Single substitutions in a minibinder against tRNA 2-thiouridine synthesizing protein C

The target is tRNA 2-thiouridine synthesizing protein C from Aquificota.

Target sequence: MKVVFILKGDPFSWKAHEAFRIAIAVGMNHELTFVLIRDGVYTLTRWSPEELGVETFEKFYDVLEHVNIELVVEDASIQERGLKEADFVCQVKVKSAEEISELINSAEVVYVW

Starting binder sequence: NFKGLSLEEQARVDGSATPSARLIQDAFDALFRVVEDSLRDGTPPAKAKERLEAVYREFTAGDVSDEAKKLLREIVSAVIGFYADYVANN

Here is the predicted structure of the unmutated complex.
């Protein structure tokens, strides 16, 4: 199935950790686009170990490369936060709200975390 | 902004356009509620697993496509694993 996840919230929450764990499980057998908007963009940025609880997210970085997951960040969300593509620990695609809206419309399943 | 809707709002409206999409969204919300309540109440992982499996049975009891059942099976299994690991480490 073609699946889209939207992560918009606090990167320090158990919800963000759950979202990545489920995304990895889904991406093993399905086509998953994981979209980060607003504060959700911080889940994949370079943080100091003290700020992030690095072990929680760091274990996902290598696995994300081995599953069928496309990582997308919203252009407005990174601009408002002063972030650039180089600030992310994984390769991400930068897309506009309109492009992300098209992803949502074409998906078979969409969930907002 | 599309017709005054945020991307989050649009995802909730457009993402439920088919019966399978709506089923999966409703199942996610139910699973998420079980996790929230179980974390708050200190529910042991074995008991939380029983509750999460009950959500799977509820949402697959009706006329549900094999593809939606497969996806929901994968999601429920991941949530069970998440809960057990989170409780063990926190």
């Amino acid at each position: 199935m073609k699946v889209v996840f939207i992560l918009k919230g606090d990167p320090f929450s158990w919800k963000a950790h759950e979202a990545f764990r489920i995304a990895i499980a889904v991406g093993m057998n399905h086509e998953l686009t994981f979209v980060l908007i607003r504060d959700g963009v911080y889940t994949l940025t370079r943080w100091s170990p003290e700020e992030l609880g690095v072990e929680t997210f760091e274990k996902f970085y290598d696995v994300l490369e081995h599953v069928n997951i496309e990582l997308v960040v919203e252009d407005a969300s990174i601009q408002e936060r002063g972030l650039k593509e180089a600030d992310f620990v994984c390769q991400v695609k930068v897309k506009s709200a309109e492009e992300i809206s098209e992803l949502i419309n074409s998906a078979e399943v969409v969930y907002v975390w | 902004n599309f017709k005054g809707l945020s991307l989050e709002e649009q995802a909730r409206v457009d993402g439920s356009a088919t019966p399978s999409a709506r089923l999966i969204q409703d199942a996610f919300d139910a699973l998420f509620r079980v996790v929230e309540d179980s974390l708050r109440d200190g529910t042991p992982p074995a008991k939380a697993k029983e509750r999460l499996e009950a959500v799977y049975r509820e949402f697959t009891a009706g006329d549900v496509s094999d593809e939606a059942k497969k996806l929901l099976r994968e999601i429920v299994s991941a949530v069970i694993g998440f809960y057990a690991d989170y409780v063990a480490n926190n």

All complex structures here are predicted, and each effect on binding is computed from the modelled interface rather than measured.

The first mutant carries F28I, in helix 2 of the binder, and is a better predicted binder than the starting design. F28 lies against the target's F5, I22, Y111 and W113, whereas isoleucine reaches only Y111 and W113. Meanwhile the binder's I75 gains a contact with target V26. The smaller side chain may let the neighbouring residues settle more comfortably on this hydrophobic patch. The mutant becomes the template, the best design so far, on which further substitutions are made and against which they are compared.

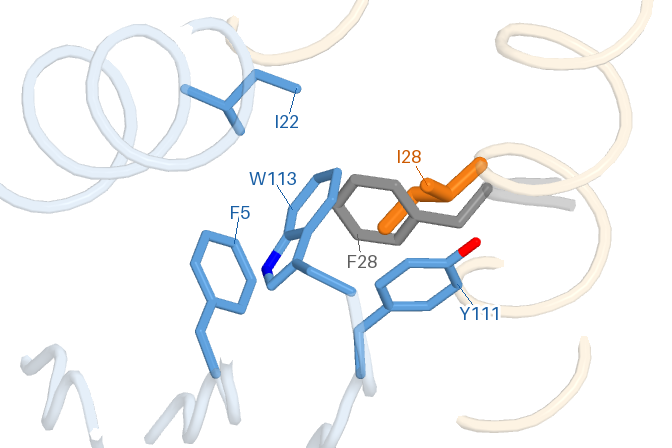
F28I beside target F5, I22, Y111 and W113, with the old side chain in gray, the new one in orange and target residues in blue. In every panel, a dashed line is a polar contact in that particular model; some don't hold up in repeat predictions, and the text doesn't count them.

With I75W, in helix 4, computed binding goes down sharply. I75 touches the target's I22 and V26. Tryptophan keeps I22, gives up V26 and extends to F5, Y111 and W113, while the binder's V79 loses its own contact with I22. The bulky ring probably crowds a region that binder I28 already serves. The template keeps I75.

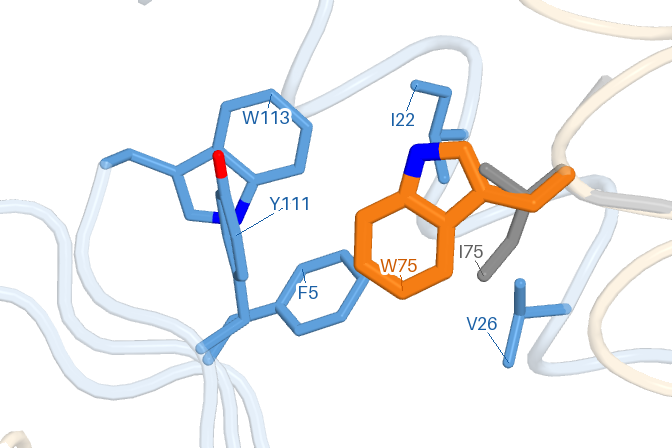
I75W with target F5, I22, V26, Y111 and W113.

L71V, a turn earlier in the same helix, gives a poorer predicted binder. Leucine spans the target's M1, V3, V26 and H30, but valine, a carbon shorter, meets only M1 and H30. A new contact between binder I24 and target M1 apparently does not make up for the lost hydrophobic reach, and L71 stays.

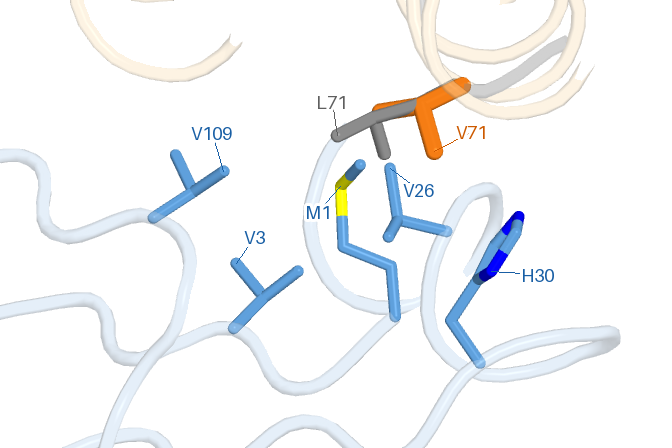
L71V with target M1, V3, V26, H30 and V109.

The helix 4 substitution E67R leaves computed binding about the same. E67 hydrogen-bonds to the backbone of target M1 but sits near the like charge of target E108. Arginine turns that repulsion into a salt bridge and still touches M1, though without the hydrogen bond. The gain and the loss may cancel, and the template is unchanged.

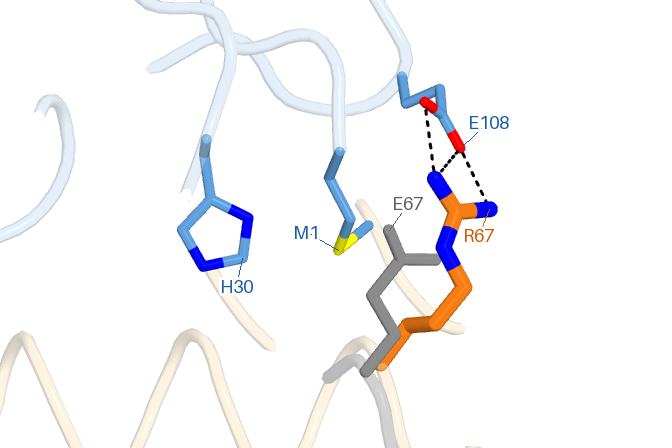
E67R with target M1, H30 and E108.

The mutant with Q25N, in helix 2, is more likely to bind, by the model. Both amides hydrogen-bond to the backbone of target V110 and rest against Y111. The only other difference is that binder R12 comes close to the like charge of target K8, so the contacts do not explain the improvement. Q25N is carried forward, making the template F28I+Q25N.

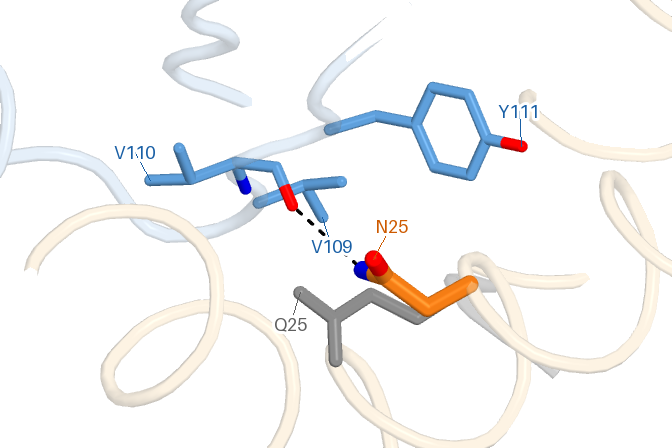
Q25N with target V109, V110 and Y111.

Computed binding goes down with E74H, in helix 4. The glutamate forms hydrogen bonds with the target's N29 and H30, where a helix gives way to a loop. Histidine remains against N29 but makes neither bond. Elsewhere, binder F32 gains target I22 and binder V79 loses target E18. The missing hydrogen bonds are the likeliest cause of the decline, and E74 is retained.

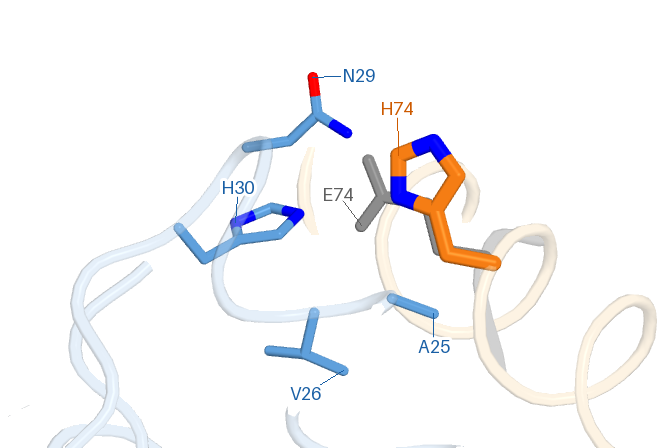
E74H with target A25, V26, N29 and H30.

D14F, in helix 1, makes little difference to predicted binding. Aspartate touches only I104 of the target, and phenylalanine adds N105 and V110. However, the binder's Q10 loses its hydrogen bond to the backbone of target S101, along with its packing against S101 and I104. One set of contacts seems to be traded for another, and the substitution is not adopted.

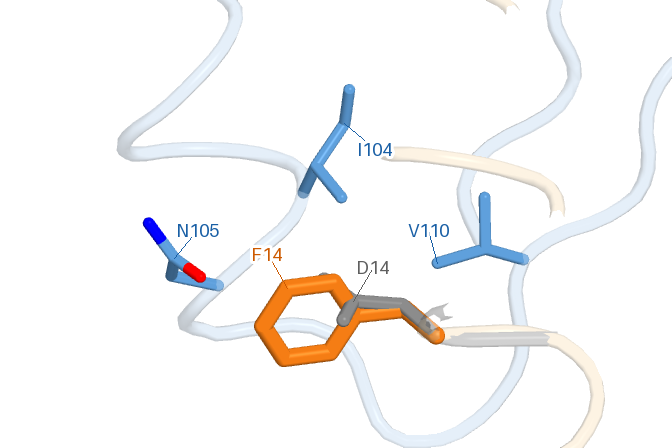
D14F with target I104, N105 and V110.

F32G, in helix 2, yields a better predicted binder. The phenylalanine contacts the target's W14, K15, E18 and W113, while glycine only grazes W14 and E18. Binder D29 gains packing against target Y111, but the salt bridge from binder E36 to target K15 disappears, as do the contacts of binder L71 and V79 with target V3 and E18, respectively. These changes, mostly losses, do not readily explain the result, and glycine usually destabilizes a helix. One possibility is that the ring fits poorly beside the charged K15 and E18. The template becomes F28I+Q25N+F32G.

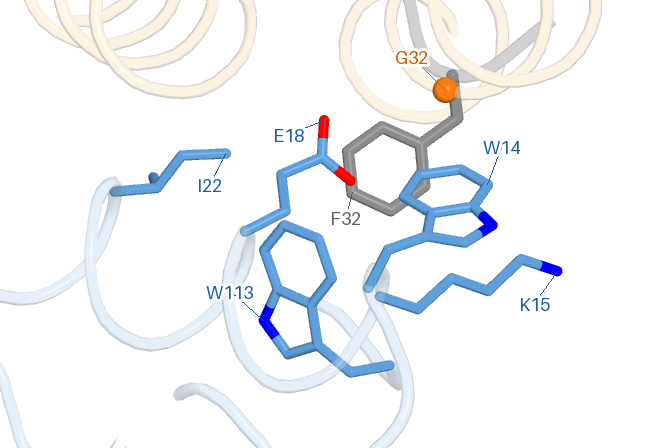
F32G with target W14, K15, E18, I22 and W113.

The I28M mutant is about as likely to bind as this template, by the model. Methionine keeps the target's Y111 and W113 and also reaches F5 and I22, as the original phenylalanine does. Binder F2 gains target N105 and binder E8 forms a salt bridge with target K8, while binder Q10 loses its backbone hydrogen bond and its packing. Reaching F5 and I22 thus appears not to be decisive, and an aliphatic chain may simply fit more easily than a rigid ring. I28 stays.

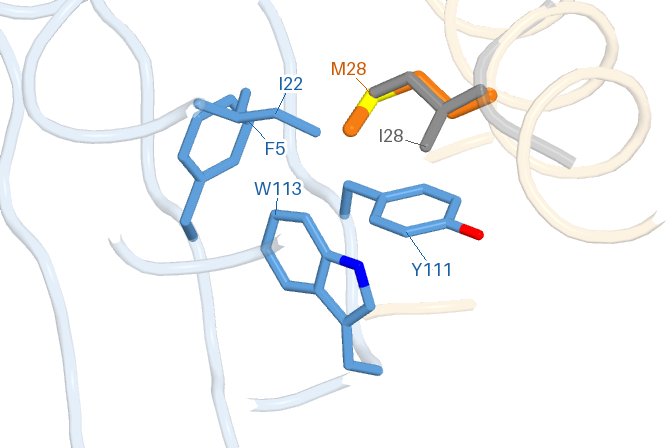
I28M with target F5, I22, Y111 and W113.

With D14A, computed binding holds level. Alanine touches target V110 in place of I104. The binder's L7 and A11 gain the target's E74 and V112, respectively, and binder E8 pairs with target K8, but binder Q10 loses the same contacts as in D14F. Position 14 seems tolerant, accepting an acid, a large ring or a methyl group. The template keeps the aspartate.

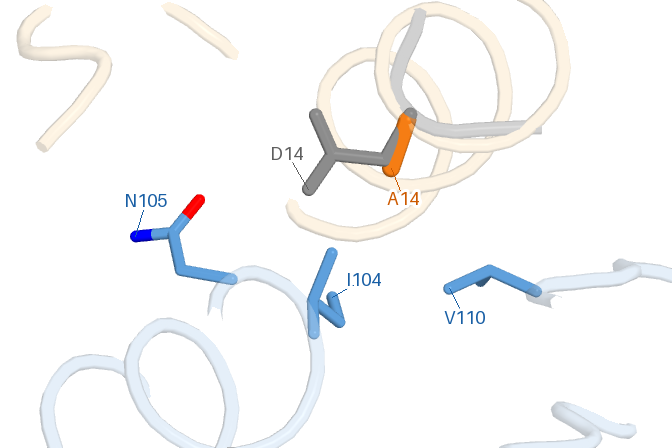
D14A with target I104, N105 and V110.

Y86L, near the end of helix 4, gives neither a better nor a poorer predicted binder. Tyrosine leans on the target's W14 and H17. Leucine finds no consistent partner, and binder L39 also loses W14. These contacts appear dispensable, perhaps because binder F82 covers the same two target residues. The substitution is not carried forward.

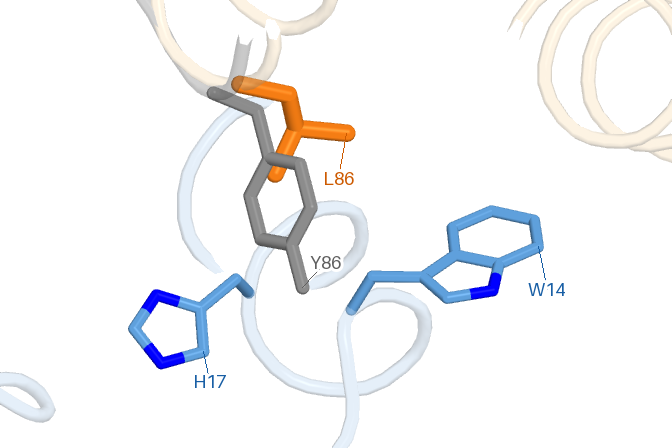
Y86L with target W14 and H17.

Predicted binding is essentially unchanged by K70Q, also in helix 4. Lysine lies alongside target N29, whereas glutamine makes no lasting contact with the target. Binder E74 loses its packing against N29 as well, but not its hydrogen bonds. Together with E74H, this suggests that the polar bonds matter more at N29 than packing does. K70 remains.

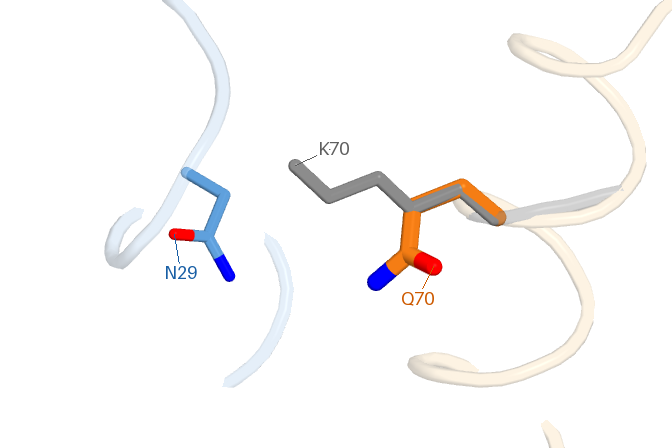
K70Q with target N29.

N25Y leaves the design about as likely to bind, by the model. Tyrosine gives up the asparagine's hydrogen bond to the backbone of target V110 and instead lies against both V110 and Y111. Binder E8 gains the salt bridge to target K8 and binder L71 reaches target V109, while the binder's R12 and E74 lose packing with the target's V112 and N29. The added surface may compensate for the missing bond. The template keeps N25.

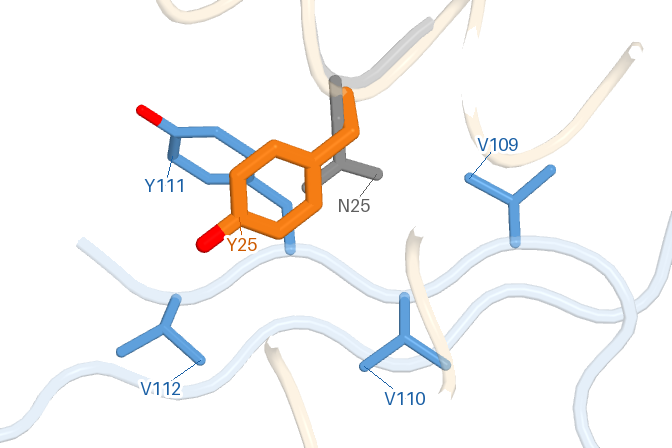
N25Y with target V109, V110, Y111 and V112.

For L71I, computed binding stays about where it is. Isoleucine touches the target's M1, V26 and H30, just as leucine does in the current template. Binder I24 gains target M1, and binder E74 loses packing with target N29. Since valine misses V26 and fares worse, the position seems to need a hydrophobic chain large enough to reach that residue, with branching less important. Leucine is retained.

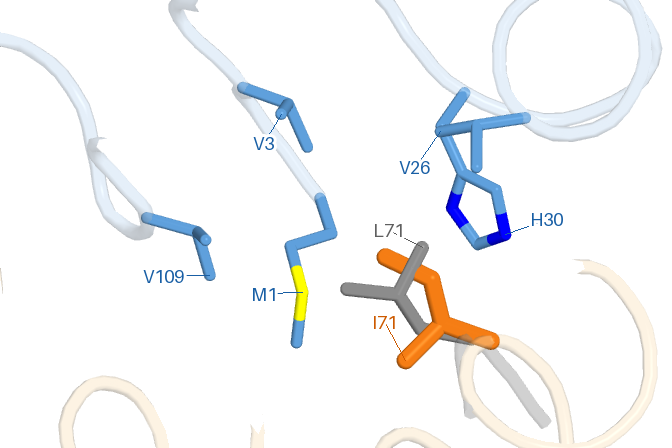
L71I with target M1, V3, V26, H30 and V109.

The G81L mutant, altered in helix 4, matches the template in predicted binding. Glycine and leucine alike only brush target R21, and a new salt bridge between binder D85 and target K59 brings no evident benefit. The position probably lies too near the rim of the interface for a hydrophobic side chain to be buried. G81 stays.

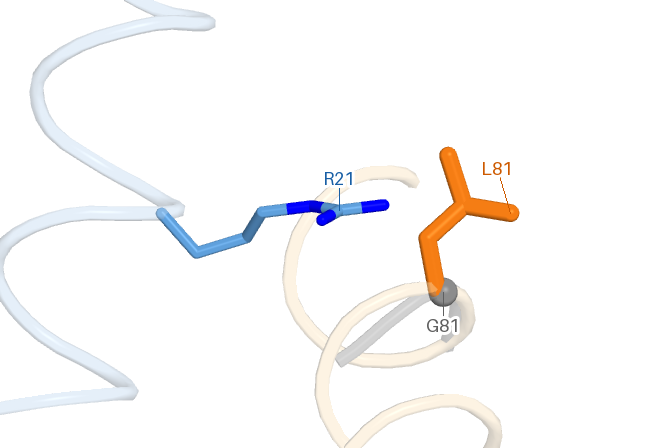
G81L with target R21.

Q10L, in helix 1, has no clear effect on computed binding. Glutamine hydrogen-bonds to both the backbone and the side chain of target S101 and rests against S101 and I104. Leucine preserves the packing but cannot form the bonds. They may be worth little, as is common where water competes for polar groups. The template keeps Q10.

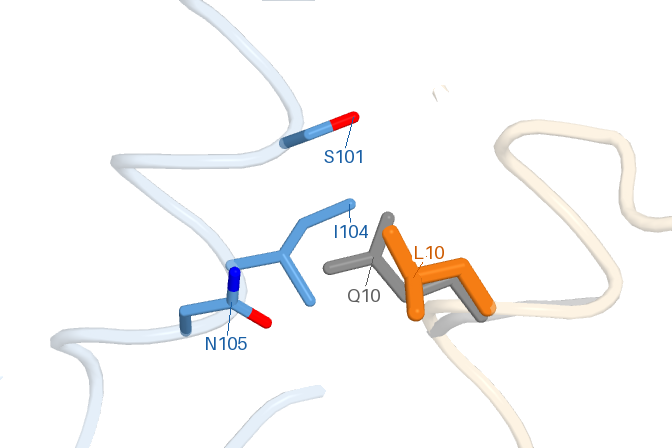
Q10L with target S101, I104 and N105.

N25F makes the design far less likely to bind, by the model. Phenylalanine loses the hydrogen bond to the backbone of target V110 and touches only Y111. Binder D29 loses its packing against Y111, and binder Q10 loses its bond to the target's S101 backbone and its contact with I104, although binder E8 gains the salt bridge to target K8. The tolerated tyrosine also lacks the V110 bond, so that loss alone cannot be the cause. Phenylalanine, however, is the only residue tried here that neither bonds to V110 nor lies against it, and the only one without a polar group. Either feature may contribute, though the size of the drop is hard to explain. N25 is kept.

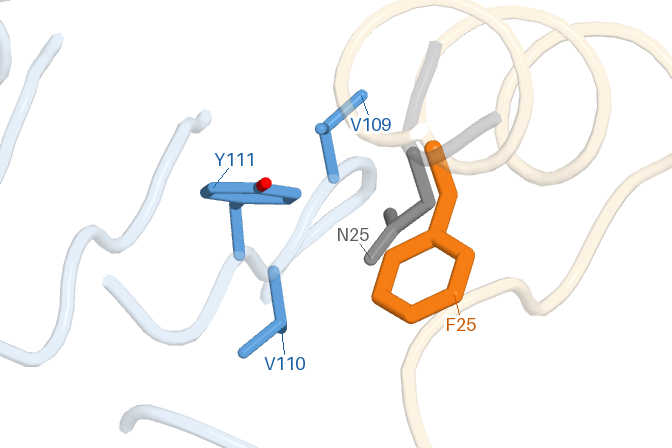
N25F with target V109, V110 and Y111.

With G81Q, predicted binding is much the same as for the template. Glutamine, like glycine and leucine, makes only glancing contact with target R21. That a polar and a hydrophobic side chain behave alike supports the view that this position is peripheral, and the substitution is not adopted.

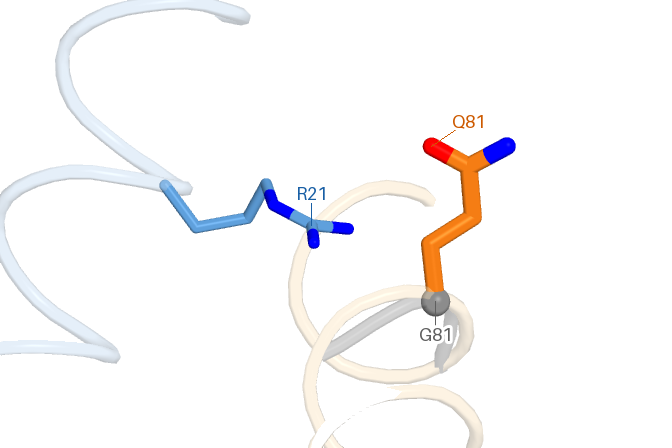
G81Q with target R21.

The best design of the series is therefore F28I+Q25N+F32G. It is a far better predicted binder than the starting design, and its interface is modelled with confidence.

Final binder sequence: NFKGLSLEEQARVDGSATPSARLINDAIDALGRVVEDSLRDGTPPAKAKERLEAVYREFTAGDVSDEAKKLLREIVSAVIGFYADYVANN

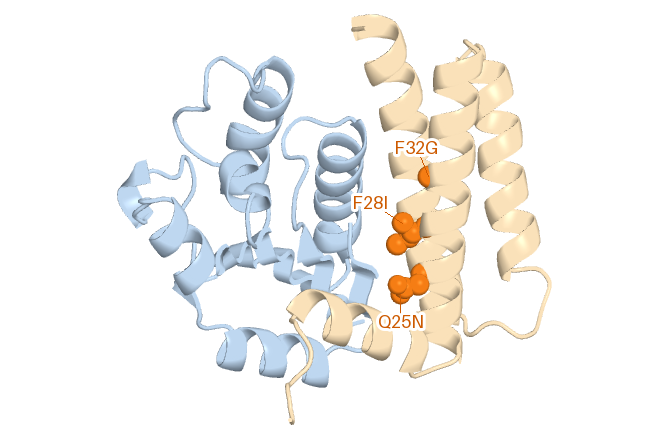
The whole final complex, with the target in pale blue, the binder in pale orange and the substituted positions 25, 28 and 32 as orange spheres.

The predictions favor a binder that engages this target through helices 1, 2 and 4, with medium-sized hydrophobic side chains at the centre. Position 28 suits isoleucine or methionine against the target's Y111 and W113. Position 71 suits leucine or isoleucine reaching target V26, and position 75 suits isoleucine over target I22 and V26. Among polar residues, they favor asparagine at 25, bonded to the target's V110 backbone, with tyrosine an equal alternative, and glutamate at 74, bonded to target N29 and H30. The final model also sets binder L7 against target I37, A97 and I100, places binder F82 across target W14, H17, E18 and R21, and pairs the binder's E8 and D85 with the target's R38 and R21, though no mutant tests these positions.

The predictions disfavor phenylalanine at 25, 28 and 32, where at the last even glycine does better, as well as tryptophan at 75, valine at 71 and histidine at 74. Binder positions 10, 14, 67, 70, 81 and 86 tolerate the substitutions tried. On this surface, the model favors side chains that fit over those that merely touch more of the target.